Engineer: The target is a repressor from Enterobacterales: MYKEDAIKFFGSKSKLAAAANVSRPSVTRWGKIIPKLRAMELAALTNGALQYEAGLYAAQDNGGTEEELNHENQSSD

The starting nanobody, numbered sequentially along its chain, is: QVQLVESGGGLVQAGGSLRLSCAASGFTFDDNNMHWYRQAPGKEREWVAAIEADSGATHYADSVKGRFTISRDNAKNTVYLQMNSLKPEDTAVYYCNVYLFSPRVGLEKYWGQGTQVTVSS

In silico complex, binder last:
Amino acid sequence: MYKEDAIKFFGSKSKLAAAANVSRPSVTRWGKIIPKLRAMELAALTNGALQYEAGLYAAQDNGGTEEELNHENQSSD
Amino acid sequence: QVQLVESGGGLVQAGGSLRLSCAASGFTFDDNNMHWYRQAPGKEREWVAAIEADSGATHYADSVKGRFTISRDNAKNTVYLQMNSLKPEDTAVYYCNVYLFSPRVGLEKYWGQGTQVTVSS
Repeated sequence: MYKEDAIKFFGSKSKLAAAANVSRPSVTRWGKIIPKLRAMELAALTNGALQYEAGLYAAQDNGGTEEELNHENQSSD
Repeated sequence: QVQLVESGGGLVQAGGSLRLSCAASGFTFDDNNMHWYRQAPGKEREWVAAIEADSGATHYADSVKGRFTISRDNAKNTVYLQMNSLKPEDTAVYYCNVYLFSPRVGLEKYWGQGTQVTVSS
């Protein structure tokens, strides 16, 4: 799930952050690809309008690198 | 209060066309992206199309690309779905949708009552 596509879908970074239950600074810190867990949650929220594309995460060991993609889980602020 | 009211559904033969409308009220229509979803019998509700508020850019599910066109008329607070080359698999209840942000509640999604589209072979 590309971050830019999700921003366009919801209309802003603030709306994407609200949809993902994270802070707006957390969205800003994401790379081009939304972290796997949040991508799966957003795909469910949107009934597949935003697609969780396993191929974007398949190059990683076991389908994702939790250390790099889990930064939003450290921020409960 | 947010209201979304779909219309224009009906029975049509395969290869035919229909135009759906969704009249919106209770929010700033011009500032919000609008979406169409559909739900076929026994299936999950699925996304069909979106139109952006700012750019007017349109996006489509692969199953409808080249056949469906979403548009909006901000003066009438209305979003449209032009459906051409209809197939029996397009048979569903079609829903208008908006995602609204509230600082108090966060992100909320709203649905219309839906309009039935039935495509016979």

Analyst: All structures and binding outcomes here come from a prediction model rather than from measurement.

Engineer: What about Tyr99Asn with Lys109Met in the nanobody's CDR3? Tyr99 rests on target Phe9 and Phe10, while Lys109 touches target Leu45 and hydrogen-bonds to its backbone.

Analyst: The pair is predicted to impair binding severely, and no reliable pose emerges. Asparagine probably cannot replace a ring against two phenylalanines, though either swap could contribute.

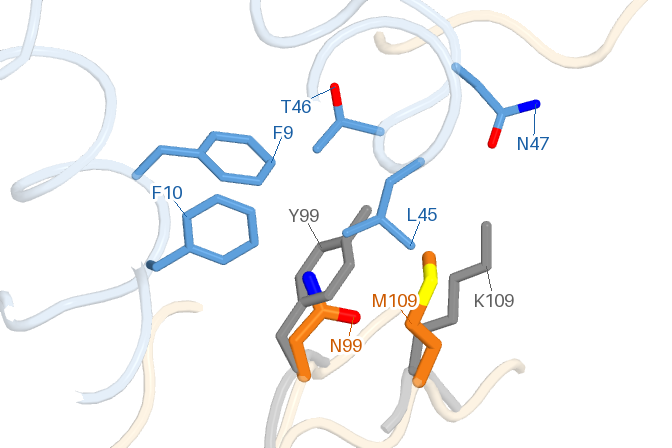
Tyr99Asn and Lys109Met on the earlier pose, with old side chains gray, new ones orange, and target residues including Phe9, Phe10 and Leu45 blue. In every panel, a dashed line is a polar contact in that particular model; the text goes by what most predictions agree on, which may be fewer bonds.

Engineer: And Phe101Arg with Leu107Ile? Phe101 lies against target Lys15 and Ala18, and Leu107 against target Phe10, Ala18 and Ala19.

Analyst: This design is expected to be a much weaker binder. Its placement is uncertain, but arginine may bring an unwelcome positive charge beside target Lys15.

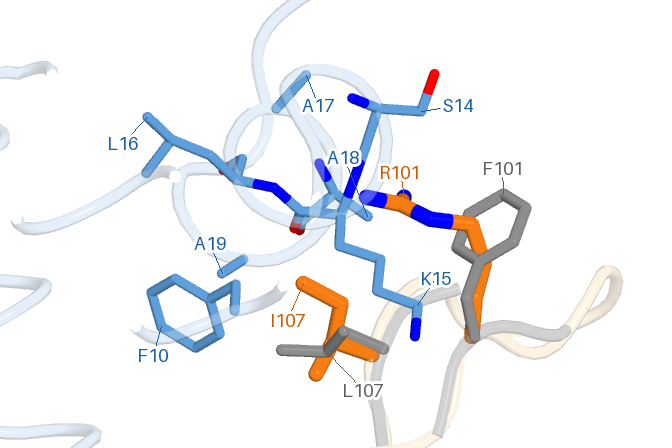
Phe101Arg and Leu107Ile on the earlier pose, near target Phe10, Lys15, Ala18 and Ala19.

Engineer: What of Asp30Ser in CDR1 and Val105Ile in CDR3? Neither original residue touches the target consistently.

Analyst: They are predicted to be harmless but bring no gain, so the baseline stays. The replacements also lack lasting contacts, which probably explains it.

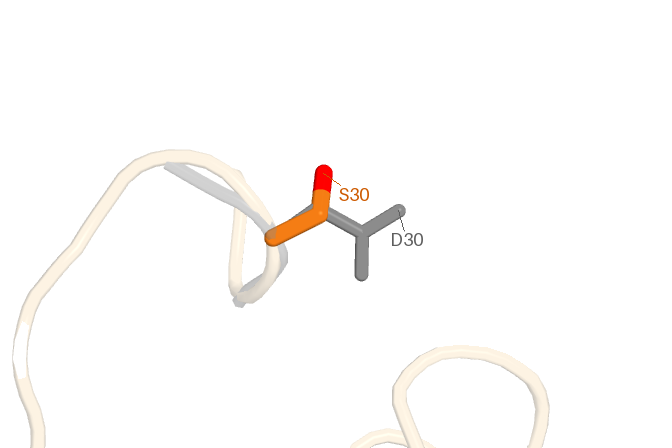
Asp30Ser, with no target residue close enough to draw.

Engineer: How about Asn33Asp with Tyr99Phe? Asn33 in CDR1 hydrogen-bonds to the target backbone at Lys8 and Phe9, and Tyr99 meets target Phe9 and Phe10.

Analyst: Together they are predicted to be very harmful, leaving no dependable pose. Aspartate lacks the amide that can donate hydrogen bonds to backbone carbonyls, a plausible cause, although the lost tyrosine hydroxyl could also matter.

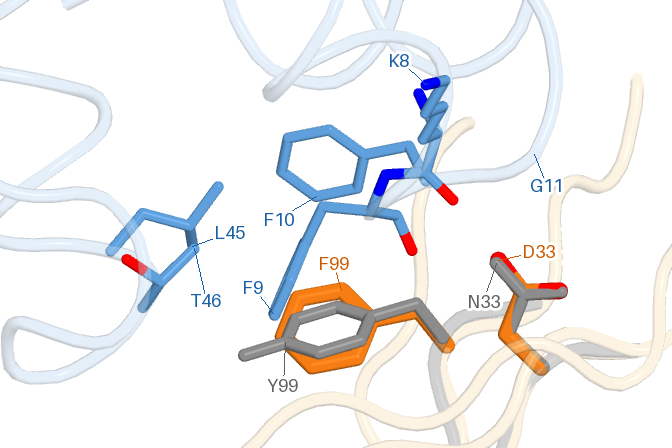
Asn33Asp and Tyr99Phe on the earlier pose, near target Lys8, Phe9 and Phe10.

Engineer: Take Asp54Glu with Lys109Ala. Asp54 in CDR2 has no stable contact, while Lys109 bonds to the backbone of target Leu45.

Analyst: These swaps are predicted to impair binding greatly, and the pose becomes uncertain. Losing the lysine's contacts may matter in this baseline, but that cannot be separated from lengthening residue 54.

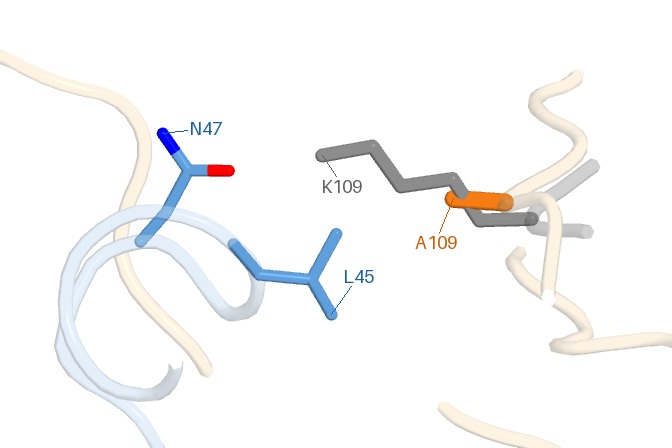
Lys109Ala beside target Leu45 and Asn47.

Engineer: What do Glu52Tyr and Leu107Tyr do? Glu52 in CDR2 only grazes target Lys8, and Leu107 covers target Phe10, Ala18 and Ala19.

Analyst: A far weaker binder is expected, with no convincing placement. Tyrosine may be too bulky for the spot that Leu107 fills, though this design isolates neither swap.

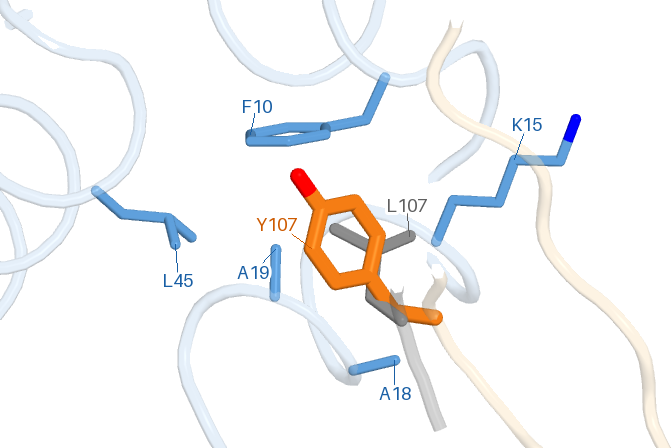
Leu107Tyr beside target Phe10, Ala18 and Ala19.

Engineer: Suppose Leu107Ile, on that same patch, comes with Gly106Glu, where the glycine makes no regular contact.

Analyst: Binding is predicted to be about unchanged, and neither swap is kept. Ile107 retains target Phe10, Ala18 and Ala19, while Glu106 finds no steady partner. A similar aliphatic side chain apparently fits, which points to Phe101Arg as the earlier problem.

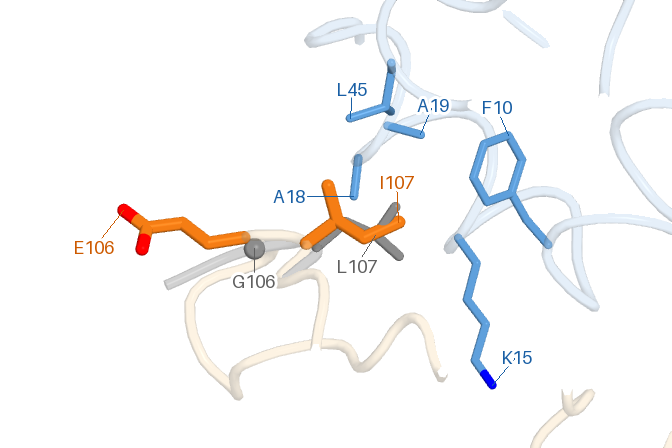
Gly106Glu and Leu107Ile with target Phe10, Ala18 and Ala19.

Engineer: And Leu107Tyr with Lys109Tyr? That replaces the leucine on the target's Phe10 patch and the lysine bonded to target Leu45.

Analyst: The combination is predicted to be very harmful and yields no trustworthy pose. Both designs with Tyr107 fare poorly, consistent with crowding, although each carries another swap.

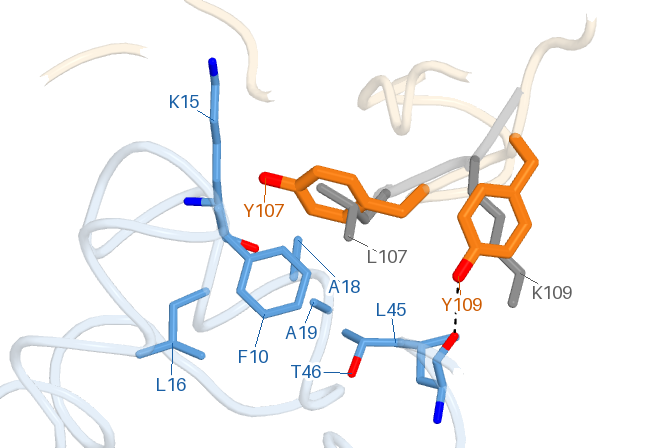
Leu107Tyr and Lys109Tyr with target Phe10, Ala18, Ala19 and Leu45.

Engineer: What about Ser55Thr in CDR2 and Glu108Thr in CDR3, two positions without persistent target contacts?

Analyst: They are predicted to be harmless, with no advantage over the baseline, which stands. Neither threonine engages the target steadily, so these side chains probably contribute little.

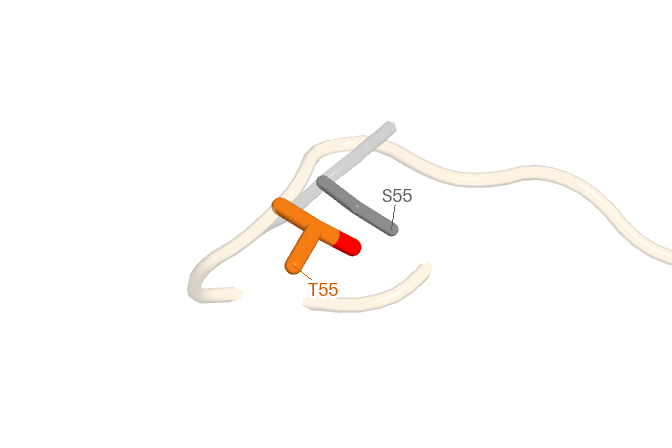
Ser55Thr, with no target residue near enough to show.

Engineer: How do Asn32Ser and Glu52Arg fare? Asn32 hydrogen-bonds to target Lys15, and Glu52 brushes target Lys8.

Analyst: They are predicted to impair binding sharply, and the nanobody cannot be placed with confidence. Serine may be too short to keep the bond, and arginine may repel target Lys8.

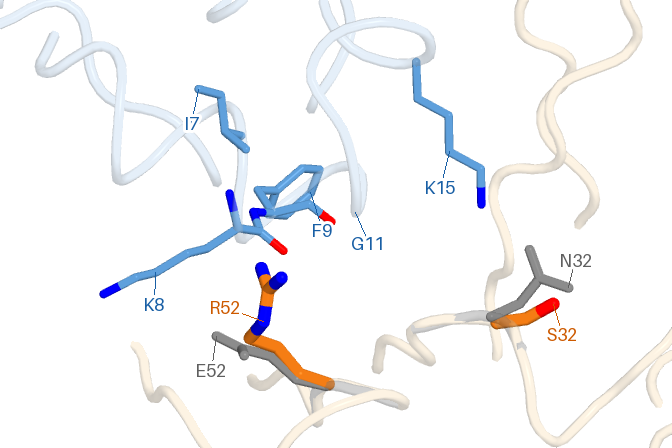
Asn32Ser and Glu52Arg on the earlier pose, near target Lys8, Phe9 and Lys15.

Engineer: And His35Tyr with Glu52Tyr? His35 in CDR1 sits against target Phe9, while Glu52 just reaches target Lys8.

Analyst: This pair is predicted to improve binding and becomes the baseline. Tyr35 stays against target Phe9 and adds a hydrogen bond to its backbone, while Tyr52 lies against target Lys8 and Phe9. The rings plausibly bury more of the phenylalanine and the lysine's hydrocarbon stem, though neither swap earns sole credit. This also casts more suspicion on Leu107Tyr, the earlier partner of Glu52Tyr.

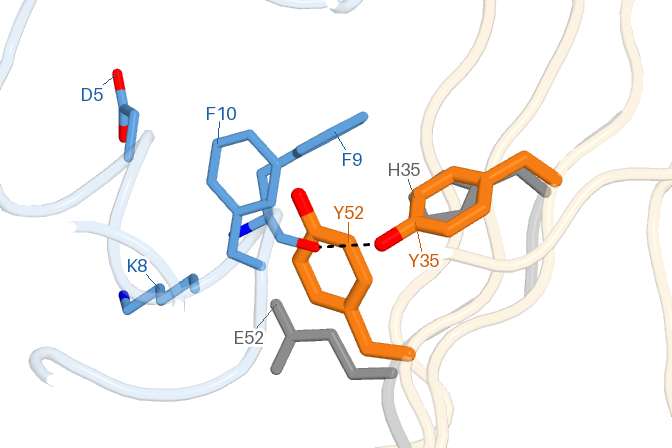
His35Tyr and Glu52Tyr with target Asp5, Lys8, Phe9 and Phe10.

Engineer: From there, what of Asn33Tyr with Phe101Arg? Asn33 bonds to the target backbone at Lys8 and Phe9, and Phe101 now touches target Ala18.

Analyst: The design is expected to be a much weaker binder, without a credible pose. A bulky ring probably cannot reproduce the asparagine's backbone bonds, and Arg101 is already suspect.

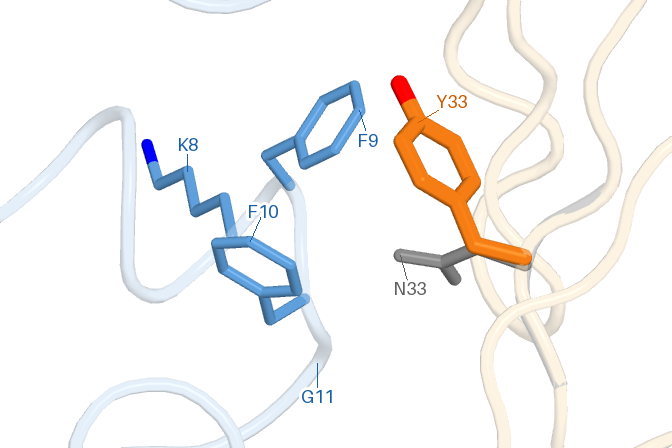
Asn33Tyr on the earlier pose, near target Lys8, Phe9, Phe10 and Gly11.

Engineer: Consider Tyr99Trp with Phe101Tyr. Tyr99 contacts target Phe9 and Phe10, and Phe101 contacts target Ala18.

Analyst: The pair is predicted to be helpful, and both swaps join the baseline. Trp99 spans target Phe10 and Leu45, and its backbone hydrogen-bonds to target Lys15. Tyr101 reaches target Ser14, Lys15 and Ala18. The larger indole may bridge the two hydrophobic residues better, though either swap could supply the gain.

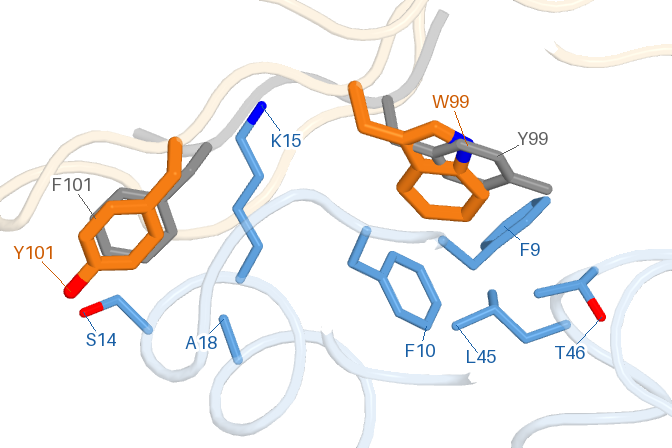
Tyr99Trp and Phe101Tyr with target Phe10, Ser14, Lys15, Ala18 and Leu45.

Engineer: What happens with Tyr35Lys and Tyr52Val? Both tyrosines touch target Phe9, with Tyr35 bonding to its backbone and Tyr52 also meeting target Lys8.

Analyst: They are predicted to be highly harmful, and no clear pose remains. Removing both rings probably uncovers target Phe9 while putting a charge beside it.

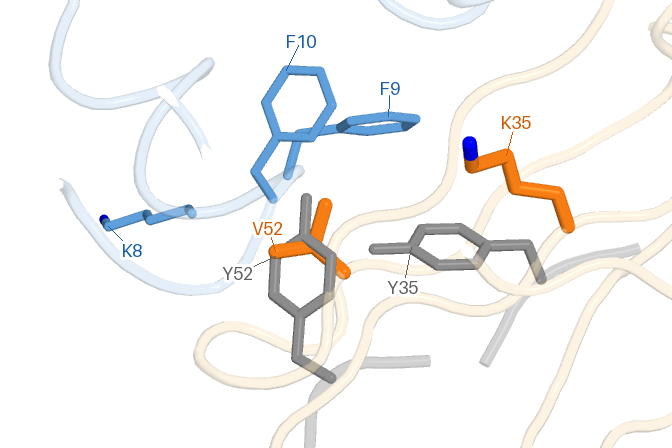
Tyr35Lys and Tyr52Val with target Lys8, Phe9 and Phe10.

Engineer: And Tyr101Asn with Leu107Arg? Tyr101 lies along target Ser14, Lys15 and Ala18, and Leu107 now meets target Phe10, Lys15, Ala18 and Ala19.

Analyst: This is expected to be a far weaker binder. Its pose is unresolved, but polar and charged groups seem poorly suited to the largely nonpolar face of that target helix.

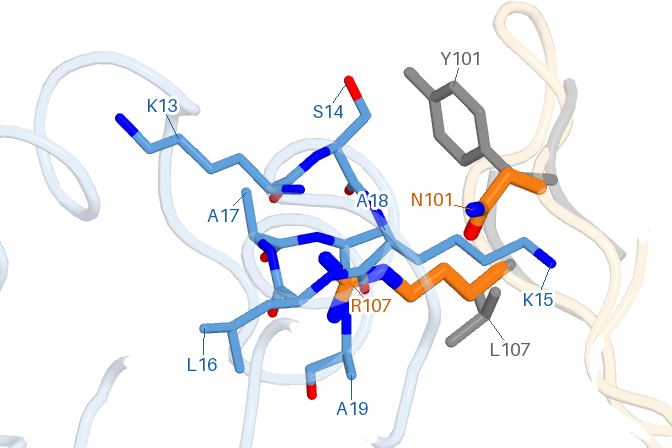
Tyr101Asn and Leu107Arg on the earlier pose, near target Ser14, Lys15, Ala18 and Ala19.

Engineer: How about Tyr35Leu with Tyr101Lys? One tyrosine holds target Phe9, and the other covers target Ser14, Lys15 and Ala18.

Analyst: The swaps are predicted to impair binding heavily, again without a reliable placement. Leucine cannot supply the hydroxyl's hydrogen bond, and Lys101 may be repelled by target Lys15.

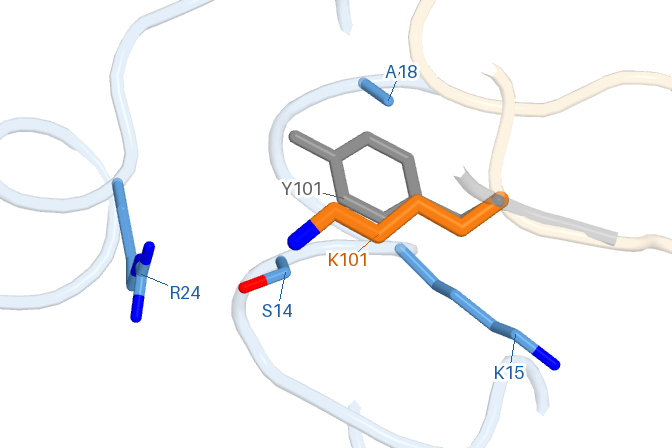
Tyr101Lys on the earlier pose, near target Ser14, Lys15, Ala18 and Arg24.

Engineer: What about Asn32Thr and Tyr52Ser? Asn32 bonds to target Lys15, and Tyr52 leans on target Lys8 and Phe9.

Analyst: A weaker binder is expected. Thr32 only skims target Lys15, and Ser52 makes no lasting contact. The nanobody's framework Trp47 picks up target Phe9, apparently too little to offset the lost bond and ring.

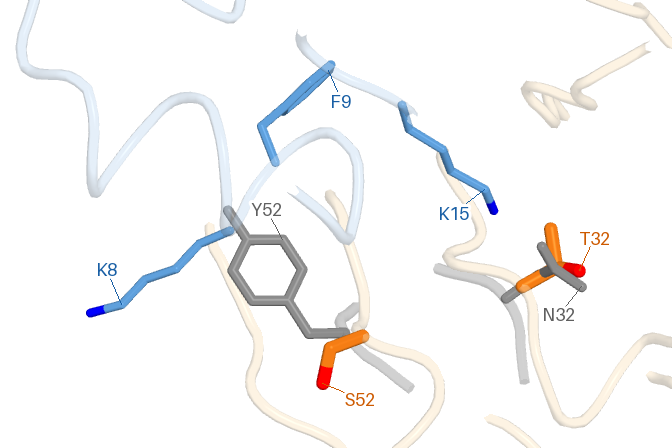
Asn32Thr and Tyr52Ser with target Lys8, Phe9 and Lys15.

Engineer: Suppose Tyr35His and Tyr101Phe restore two starting residues. Tyr35 bonds to the backbone of target Phe9, and Tyr101 touches target Ser14, Lys15 and Ala18.

Analyst: That is predicted to be harmful. His35 still touches target Phe9 but lacks the hydrogen bond, while Phe101 keeps target Lys15 and Ala18 but loses Ser14. Either loss could explain the decline.

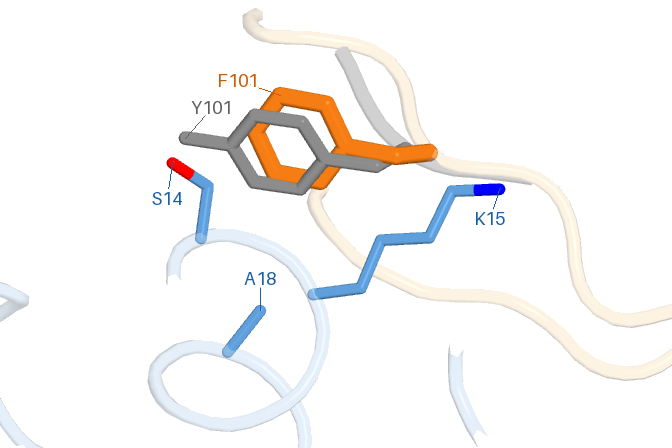
Tyr101Phe beside target Ser14, Lys15 and Ala18.

Engineer: And Tyr101Leu with Lys109Ala? Tyr101 has those same three partners, and Lys109 hydrogen-bonds to the backbone of target Leu45.

Analyst: The pair is predicted to improve binding and enters the baseline. Leu101 touches target Ser14 and Lys15, while Ala109 has no steady partner, so the contacts do not explain the gain. Lys109Ala also appears in a much poorer design, suggesting that the accompanying swap or the baseline matters.

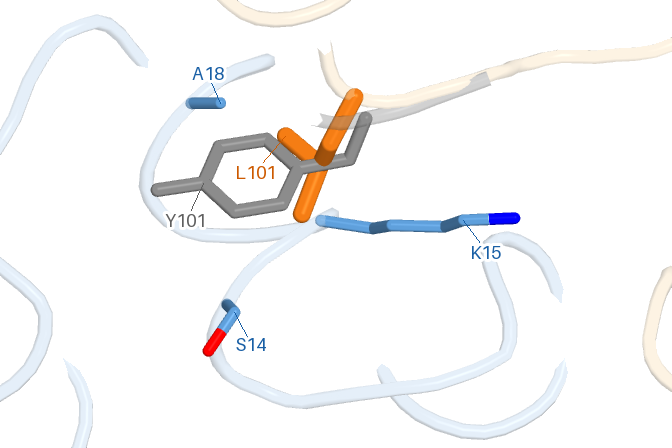
Tyr101Leu beside target Ser14, Lys15 and Ala18.

Engineer: Which design is best overall?

Analyst: This last baseline, which differs from the start by His35Tyr, Glu52Tyr, Tyr99Trp, Phe101Leu and Lys109Ala. It is expected to be a much stronger binder than the starting nanobody, with moderate confidence in its modelled interface.

Its sequence is: QVQLVESGGGLVQAGGSLRLSCAASGFTFDDNNMYWYRQAPGKEREWVAAIYADSGATHYADSVKGRFTISRDNAKNTVYLQMNSLKPEDTAVYYCNVWLLSPRVGLEAYWGQGTQVTVSS

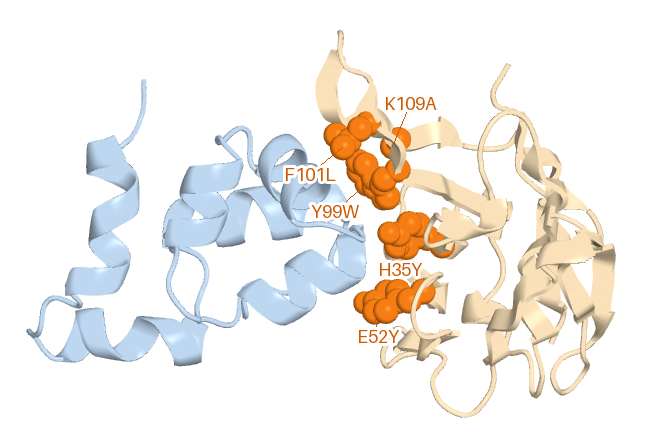
The whole final complex, with the target pale blue, the nanobody pale orange and side chains that differ from the start as orange spheres.

Engineer: What does this target want from a binder?

Analyst: The predictions favor hydrophobic cover for target Phe9, Phe10 and the neighboring helix, edged with hydrogen bonds. On the nanobody, that means tyrosines at 35 and 52 around target Phe9, and tryptophan at 99 spanning target Phe10 and Leu45. Against the helix, they favor leucine or an uncharged ring at 101 and leucine or isoleucine at 107.

They also favor keeping the nanobody's Asn32, bonded to target Lys15, and Asn33, bonded to the target backbone. Framework Tyr37, Arg45 and Trp47 contact the target around Thr46, Asn47 and Ala49, but no swap tests them. The nanobody's Lys109 appears dispensable in the final setting.

The predictions disfavor positive charge at 35, 52, 101 or 107, tyrosine at 107, small side chains at 52 or 99, and replacing either asparagine. Because every design changes two residues at once, these single-position preferences remain inferences.